Designing a minibinder against riboflavin kinase

The target is riboflavin kinase from an Erysipelotrichia bacterium, the enzyme that phosphorylates riboflavin. The sequence used may cover just one domain.

Target sequence: MEEKNNRLPIYETEGIVIHGRGNGKLLGMPTANLKIEDDMKLPKSGVYISRIYLDEQIFYGVTHIGRRPTIDDGKDISFETHILNFNKDIYGQKLKVQLFSKIRSIKRFAKLSSLFDQIKKDCAIAQEYWGIK

The site combines a helical face bearing Leu112, Leu115, Phe116 and Ile119, the loop leading into it, strands carrying His64, Glu80 and His82, and a stretch around Leu27. The binder has 79 residues.

Starting binder: MSMSLRELKSNVRMYAYIDMRAEDFVREAKELGISVRDIKALIFILSQNARERGESSPFPFGSREAASAFVDRKAKEYE

Co-folded model of the target and the binder:
């Protein structure tokens, strides 16, 4: 338990939670998305174990980093965090997110059951890493 | 860990590299117990996400009405 709190993050950023790249306010729920302005030290695309600081509280989660070309030849960077055991809307609040270990690379899913199984596995990996249920 | 509708919608968007036919999505979502209303919302979100990323998509629905009509038709086929 104590040894896990001494681990060093491989990346850390903070910012104001924004709406995701979807039509979040019309069609979906807000997510804990951060705008990444400087990607010089941002890890490779993938799914990562994360720790989150919000209002002096500590939470744990899974963070998705995505990099995709836009239609106008720019780059689209997504930094989206799912906070475990958490269901509040925190749009507009300041969040600090630390990344620790890469769980896996980005996958495409041909079956919805495979996607759900993978989400459960990703969350379970983060829970075991932090020693939580 | 149980997954709420909110968590499902967030995770589908977050992990949304779905590479399956839209009719298969509807069939599989119904098999998993997801309501027709929620399937409509999810398939439209998937369509919007792909459009914003400039990707080819099996979810080509440009409006909620088009997505809704497709889901209604396919949901009846799978009953």
């Amino acid at each position: 338990m104590e040894e896990k709190n001494n681990r060093l993050p491989i990346y850390e950023t903070e910012g104001i939670v924004i709406h995701g790249r979807g039509n979040g306010k019309l069609l979906g729920m807000p997510t804990a998305n951060l705008k990444i302005e400087d990607d010089m030290k941002l890890p490779k695309s993938g799914v990562y174990i994360s720790r989150i600081y919000l209002d002096e509280q500590i939470f744990y989660g899974v963070t998705h980093i995505g990099r995709r070309p836009t239609i106008d030849d720019g780059k689209d960077i997504s930094f989206e965090t799912h906070i475990l055991n958490f269901n509040k809307d925190i749009y507009g609040q300041k969040l600090k997110v630390q990344l620790f270990s890469k769980i896996r690379s980005i996958k495409r899913f041909a079956k919805l059951s495979s996607l759900f199984d993978q989400i459960k596995k990703d969350c379970a990996i983060a829970q075991e890493y932090w020693g939580i249920k | 860990m149980s997954m709420s509708l909110r968590e499902l919608k967030s995770n589908v968007r977050m992990y949304a590299y779905i590479d399956m036919r839209a009719e298969d999505f509807v069939r599989e979502a119904k098999e998993l117990g997801i309501s027709v209303r929620d399937i409509k919302a999810l398939i439209f979100i998937l369509s919007q996400n792909a459009r914003e990323r400039g990707e080819s998509s099996p979810f080509p629905f440009g409006s909620r009405e088009a997505a809704s009509a497709f889901v209604d038709r396919k949901a009846k086929e799978y009953e």

All structures and binding outcomes here are computed predictions, and none is an experimental finding. Each variant mutates the running best, initially the starting binder, and is compared with it.

Variant 1. Under Leu8 to Phe, Glu28 to Trp and Ile45 to Met, the predicted interface becomes much weaker. The model cannot place this binder reliably. Previously, Leu8 lay against target Phe116, Ile45 against target Leu27, and Glu28 hydrogen-bonded to the target backbone at Leu112. Tryptophan's bulk and lack of a carboxylate may be costly, but the three mutations cannot be separated.

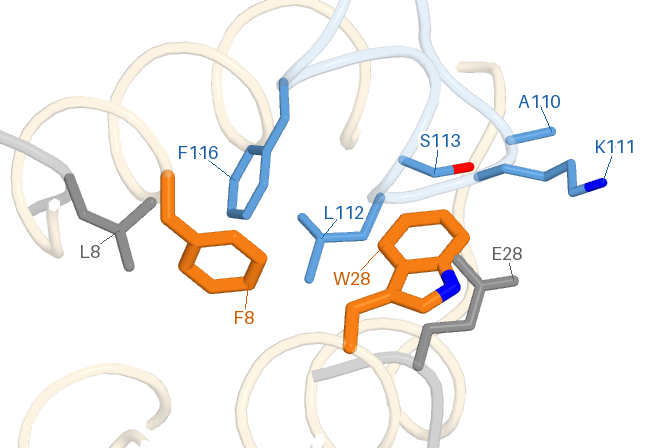
Glu28 to Trp and Leu8 to Phe, overlaid on the earlier pose near target Lys111, Leu112 and Phe116, with old side chains gray, new ones orange and target residues blue. These views use one predicted model apiece and draw its polar contacts as dashes; the text follows the consensus of the predictions, so the two can differ.

Variant 2. With Met14 to Tyr, Ala29 to Gly and Glu55 to Phe included, the binder is predicted to track the running best closely. Tyr14 keeps methionine's packing on target Glu80 and His82 and adds hydrogen bonds to His64 and Thr81. Gly29, like alanine, only grazes target Leu112. Phe55 gives up a salt bridge to target Arg108 and leans on Arg68, while binder Arg53 pairs with target Glu80. Gains and losses may cancel, and the starting binder stays.

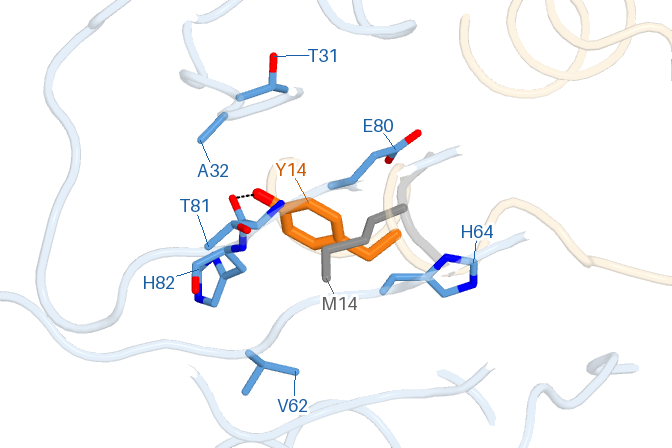
Met14 to Tyr beside target His64, Glu80, Thr81 and His82.

Variant 3. I'd call Asn11 to Leu with Met20 to Gln a predicted winner for binding the target. In helix 1, Leu11 keeps asparagine's contact with target Ile119 and also reaches His82, plausibly a better match for this largely nonpolar surface. In the following loop, Gln20 still rests on target Ala110 and Lys111, but its amide adds a hydrogen bond to the Leu112 backbone. Both mutations are carried forward.

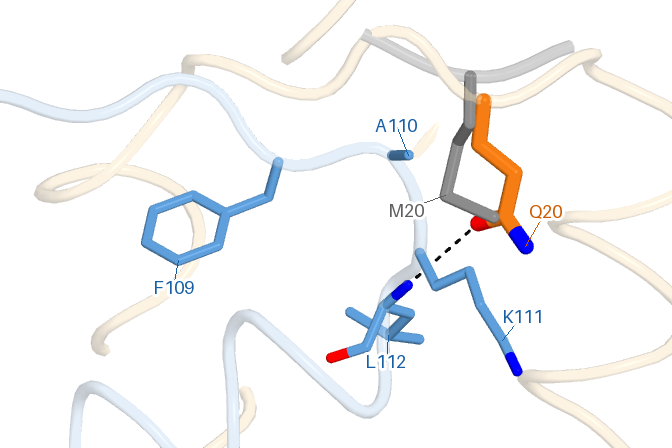
Met20 to Gln beside target Ala110, Lys111 and Leu112.

Variant 4. Introduced together, Leu8 to Tyr, Tyr17 to Ser and Leu32 to Met give an improved predicted affinity. Tyr8 covers target Phe116 and Ile119, though it loses Lys120. Ser17 lets go of target Ile106 but keeps Arg108 and the backbone-to-backbone hydrogen bond with Phe109, which needs no large side chain. In helix 2, flexible Met32 adds target Ser113 to its existing partners, Leu112 and Phe116. All three join the running best, with the credit shared.

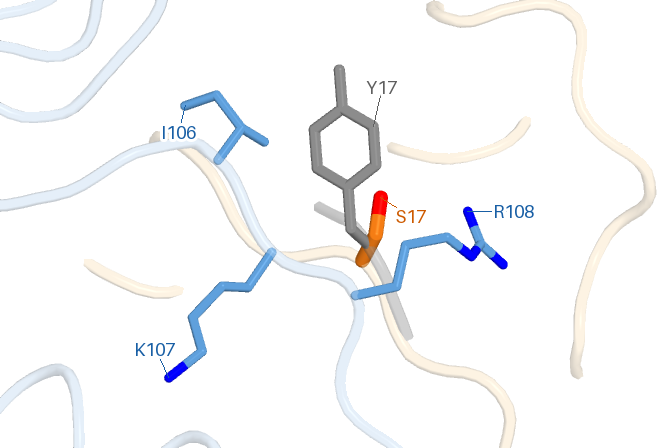
Tyr17 to Ser near target Ile106, Lys107 and Arg108.

Variant 5. Under Arg13 to Asn and Gln20 to Tyr, the computed interface becomes far weaker, and no dependable pose emerges. Arg13 had only brushed the target around Asn23, Leu27 and Glu80, whereas Gln20 hydrogen-bonded to the target's Leu112 backbone. A rigid ring may not reproduce that geometry, although shortening residue 13 could also be responsible.

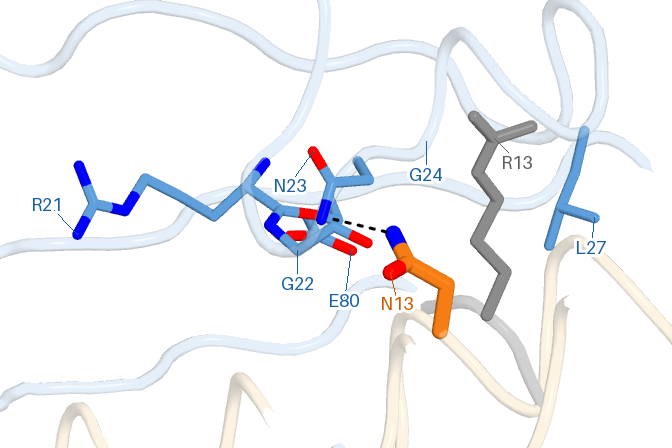
Arg13 to Asn near target Arg21, Asn23, Leu27 and Glu80.

Variant 6. As long as Leu46 to Val and Glu55 to Tyr are included, the binder is expected to underperform the running best badly. Tyr55 replaces the salt bridge to target Arg108 with simple packing, yet variant 2 lost that bridge without net harm. Neither residue at 46 touches the target consistently, so the contacts explain little. Valine, a poorer helix former, may unsettle the binder's helix 3.

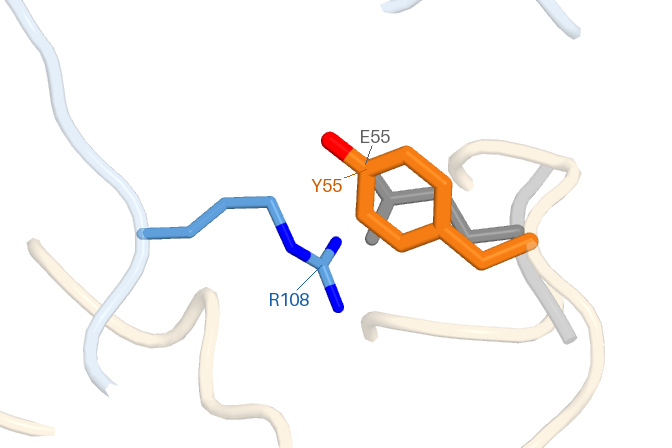
Glu55 to Tyr beside target Arg108.

Variant 7. I'd call Val12 to Ala with Phe44 to Tyr a loser for predicted binding. Val12 nestles against target Leu115 and Phe116, while alanine scarcely reaches the helical face. Residue 44 touches target Leu26 with either ring. Lost hydrophobic packing at 12 is the likelier cause, though it is not isolated.

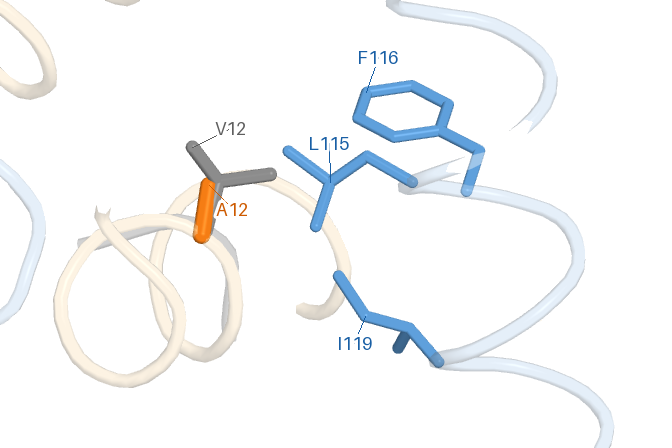
Val12 to Ala facing target Leu115, Phe116 and Ile119.

Variant 8. Introduced into the binder, Tyr15 to Lys and Met32 to Phe give a severely compromised predicted affinity, with no trustworthy pose. Tyr15 had packed among target Val47, His64 and Ile119 and hydrogen-bonded to Asp122. Lysine could in principle pair with that aspartate, but it supplies no ring for the hydrophobic neighbours. Phe32 may also be too rigid for methionine's place against target Leu112 and Phe116.

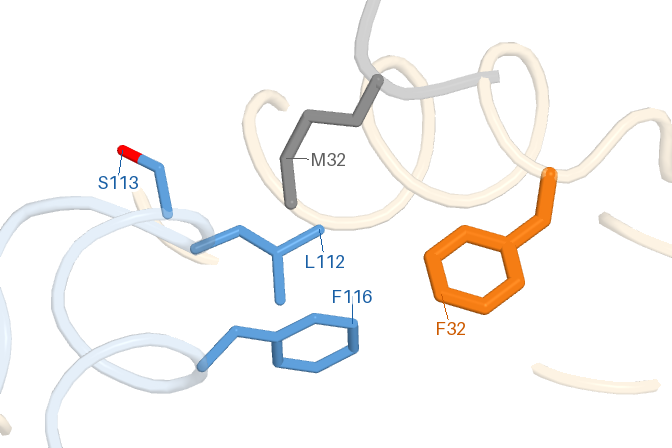
Met32 to Phe, overlaid on the earlier pose beside target Leu112, Ser113 and Phe116.

Variant 9. Under Tyr8 to Leu, Tyr15 to Arg and Asp19 to Val, the modelled interface becomes much weaker. The binder adopts a different pose. Leu8 meets target Leu115 instead of Phe116 and Ile119, and Arg15 abandons the tyrosine's pocket for the target's Ala110 backbone. Val19 loses aspartate's salt bridge to target Arg108 and its backbone bond to Phe109. Together with variant 8, this suggests that a positive charge suits position 15 poorly.

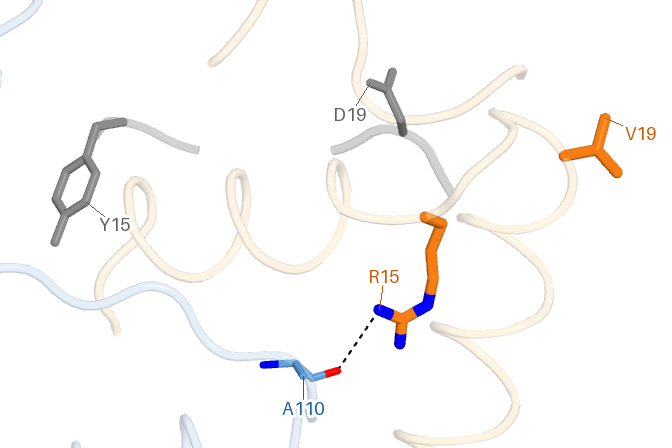
Tyr15 to Arg and Asp19 to Val with target Ala110, the old binder overlaid on the new pose.

Variant 10. With Ala16 to Gly and Ala41 to Glu included, the binder is predicted to outbind the running best. Neither alanine had a consistent target partner; Gly16 now just brushes target Leu115, and Glu41 still has none. The contacts do not explain the gain, though glycine may let its loop turn more easily. Both mutations are carried forward.

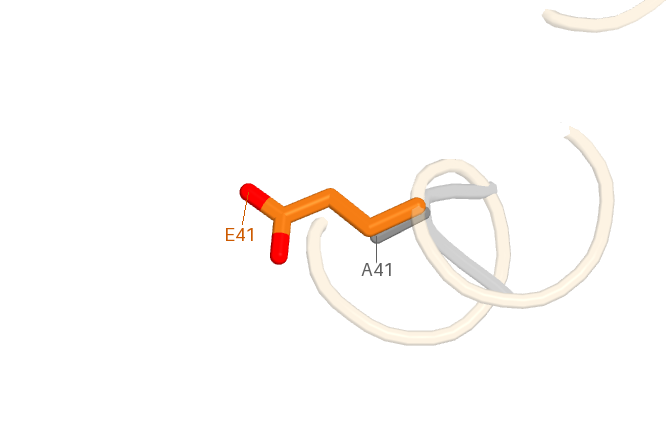
Ala41 to Glu, with no target residue close enough to be drawn.

Variant 11. I'd call Arg13 to Val with Ser17 to Ala a heavy loser for predicted binding. In the running best, Arg13 stretches along target Leu27 and Thr31, contacts that the short valine loses. Ala17 preserves serine's packing on target Arg108 and its backbone bond to Phe109. That points toward position 13, also shortened in variant 5, although serine's hydroxyl could matter within the binder.

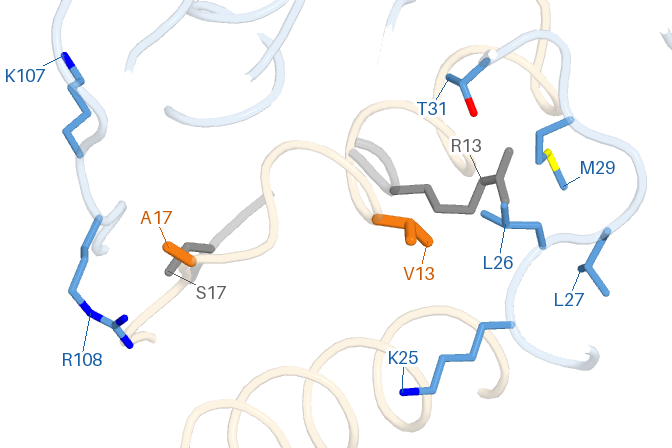
Arg13 to Val and Ser17 to Ala near target Leu27, Thr31 and Arg108.

Variant 12. Introduced together, Arg6 to Lys and Leu46 to Glu give a sharply reduced predicted affinity, and the binder's placement becomes uncertain. Arg6 had rested on target Met29, and lysine at least keeps its charge. Leu46 only skimmed target Leu115. Since both variants that replace Leu46 fare badly, it may support the binder's own fold, where a carboxylate would be unwelcome.

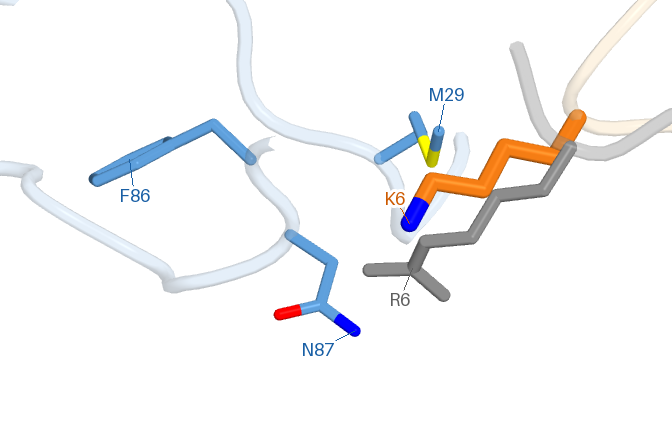
Arg6 to Lys, overlaid on the earlier pose near target Met29, Phe86 and Asn87.

Variant 13. Under Met3 to Phe and Val12 to Ala, the predicted interface becomes far weaker. Near the binder's N terminus, Phe3 keeps target Lys120 and Cys123 but loses Ile119. Ala12 again gives up valine's packing on target Leu115 and Phe116. Its recurrence from variant 7 strengthens the inference that this hydrophobic face needs more than a methyl group.

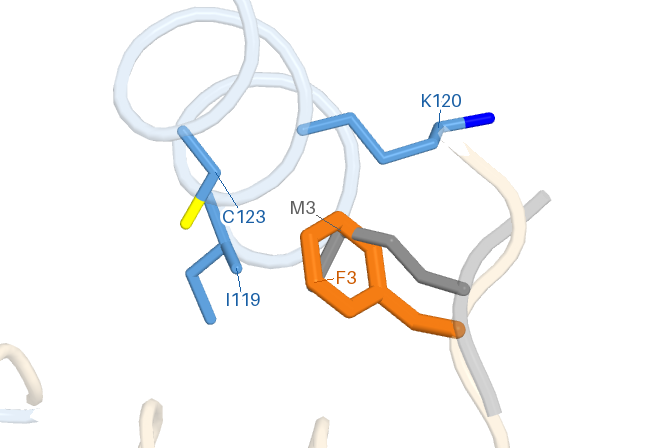
Met3 to Phe beside target Ile119, Lys120 and Cys123.

Variant 14. As long as Tyr8 to Leu and Ser17 to Tyr are included, the binder is expected to underperform the running best. Leu8 regains target Lys120 and Tyr17 regains Ile106, so touching more residues need not help. These mutations reverse part of variant 4 while keeping Met32, suggesting that Tyr8, Ser17 or both contributed to that earlier gain.

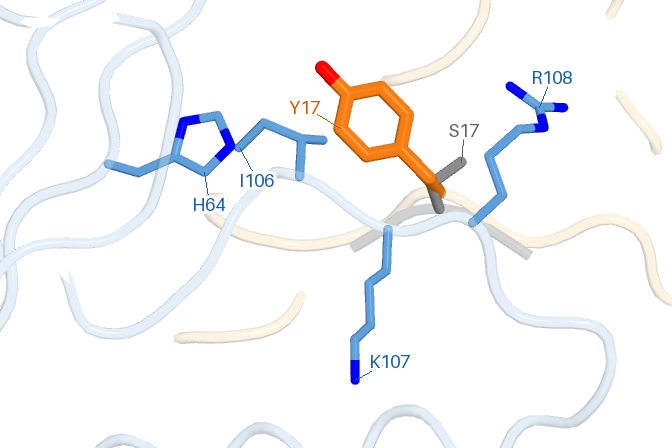
Ser17 to Tyr near target His64, Ile106 and Arg108.

Variant 15. I'd call Met14 to Phe, Glu28 to Gln and Ile45 to Glu, taken together, a major loser for predicted binding. No reliable pose is found. Met14 had spread across the target strands around His64 and His82, but tyrosine's showing in variant 2 argues against blaming a ring alone. Glu28 had hydrogen-bonded to the target backbone at Leu112 and Ser113 and to the Ser113 side chain, a helix start where negative charge is typically favorable. Gln28 removes that charge, while Glu45 puts one where isoleucine met hydrophobic target Leu27.

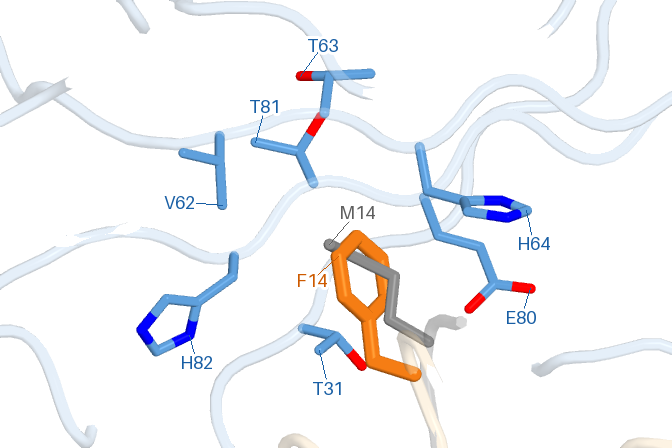
Met14 to Phe among target Val62, His64, Glu80 and His82.

Variant 16. Introduced into the binder, Tyr15 to Phe and Gln48 to Glu leave the predicted affinity conserved. Phe15 keeps the packing on target Val47, His64 and Ile119 without the hydrogen bond to Asp122, so the ring appears to matter more than the hydroxyl. Residue 48 stays peripheral, shifting from target Asn23 toward Arg21 and Gly22. Neither mutation is kept.

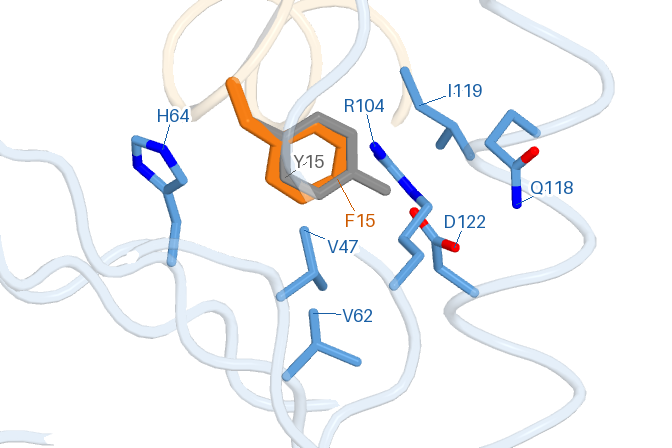
Tyr15 to Phe among target Val47, His64, Ile119 and Asp122.

Variant 17. Under Met14 to Leu and Phe44 to Val, the modelled interface becomes neither stronger nor weaker. Leu14 covers much the same strand surface as methionine, trading target Val62 for Thr31 and gaining a hydrogen bond from its backbone to His64. Val44 loses the ring's contact with target Leu27, apparently at little net cost. The running best stays.

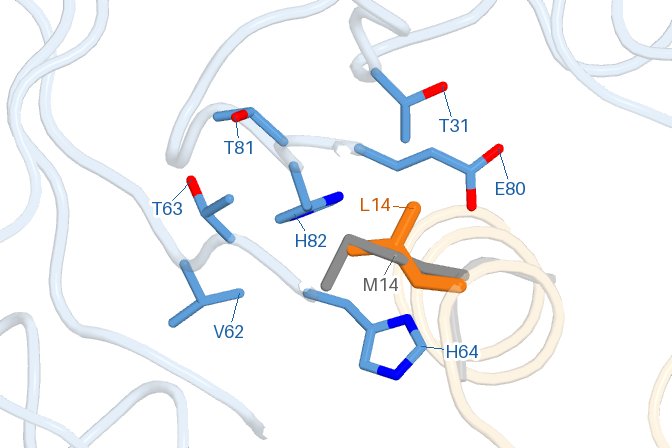
Met14 to Leu among target Thr31, His64, Glu80 and His82.

The overall best is variant 10, which has a confidently modelled interface and is predicted to bind far better than the start. It carries Leu8 to Tyr, Asn11 to Leu, Ala16 to Gly, Tyr17 to Ser, Met20 to Gln, Leu32 to Met and Ala41 to Glu.

Final binder: MSMSLREYKSLVRMYGSIDQRAEDFVREAKEMGISVRDIKELIFILSQNARERGESSPFPFGSREAASAFVDRKAKEYE

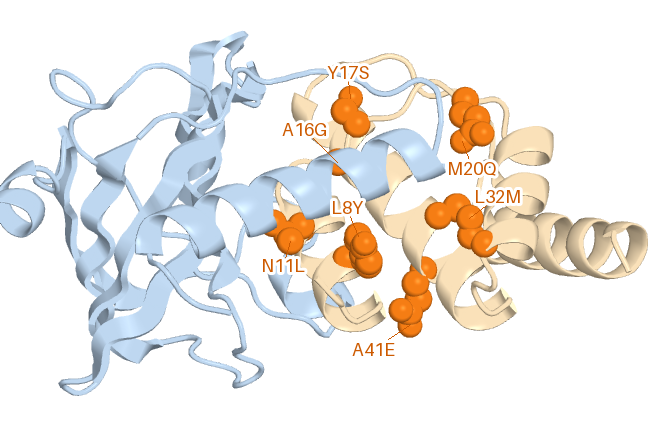
The final complex, with the target pale blue, the binder pale orange and side chains that differ from the start as orange spheres.

Because the mutations came in groups, preferences at single positions remain inferences. The predictions favor covering the target's helical face, from Leu112 to Cys123, with the binder's Met3, Tyr8, Leu11, Val12 and Met32. They favor an aromatic ring at binder position 15, against target Val47, His64 and Ile119, while position 14 accepts methionine, leucine or tyrosine on the strands. Near target Leu27, they favor a long Arg13 and a hydrophobic Ile45.

Along the target's loop and helix start, the predictions favor backbone pairing with Phe109 through binder Ser17 and Asp19, and hydrogen bonds around Leu112 from binder Gln20 and Glu28. With little direct contact, they favor keeping Leu46 and the pair Gly16 and Glu41. They caution against shrinking binder residues 12 or 13, placing a positive charge at 15, introducing bulky rings at 3, 20, 28 or 32, and removing the carboxylate at 28.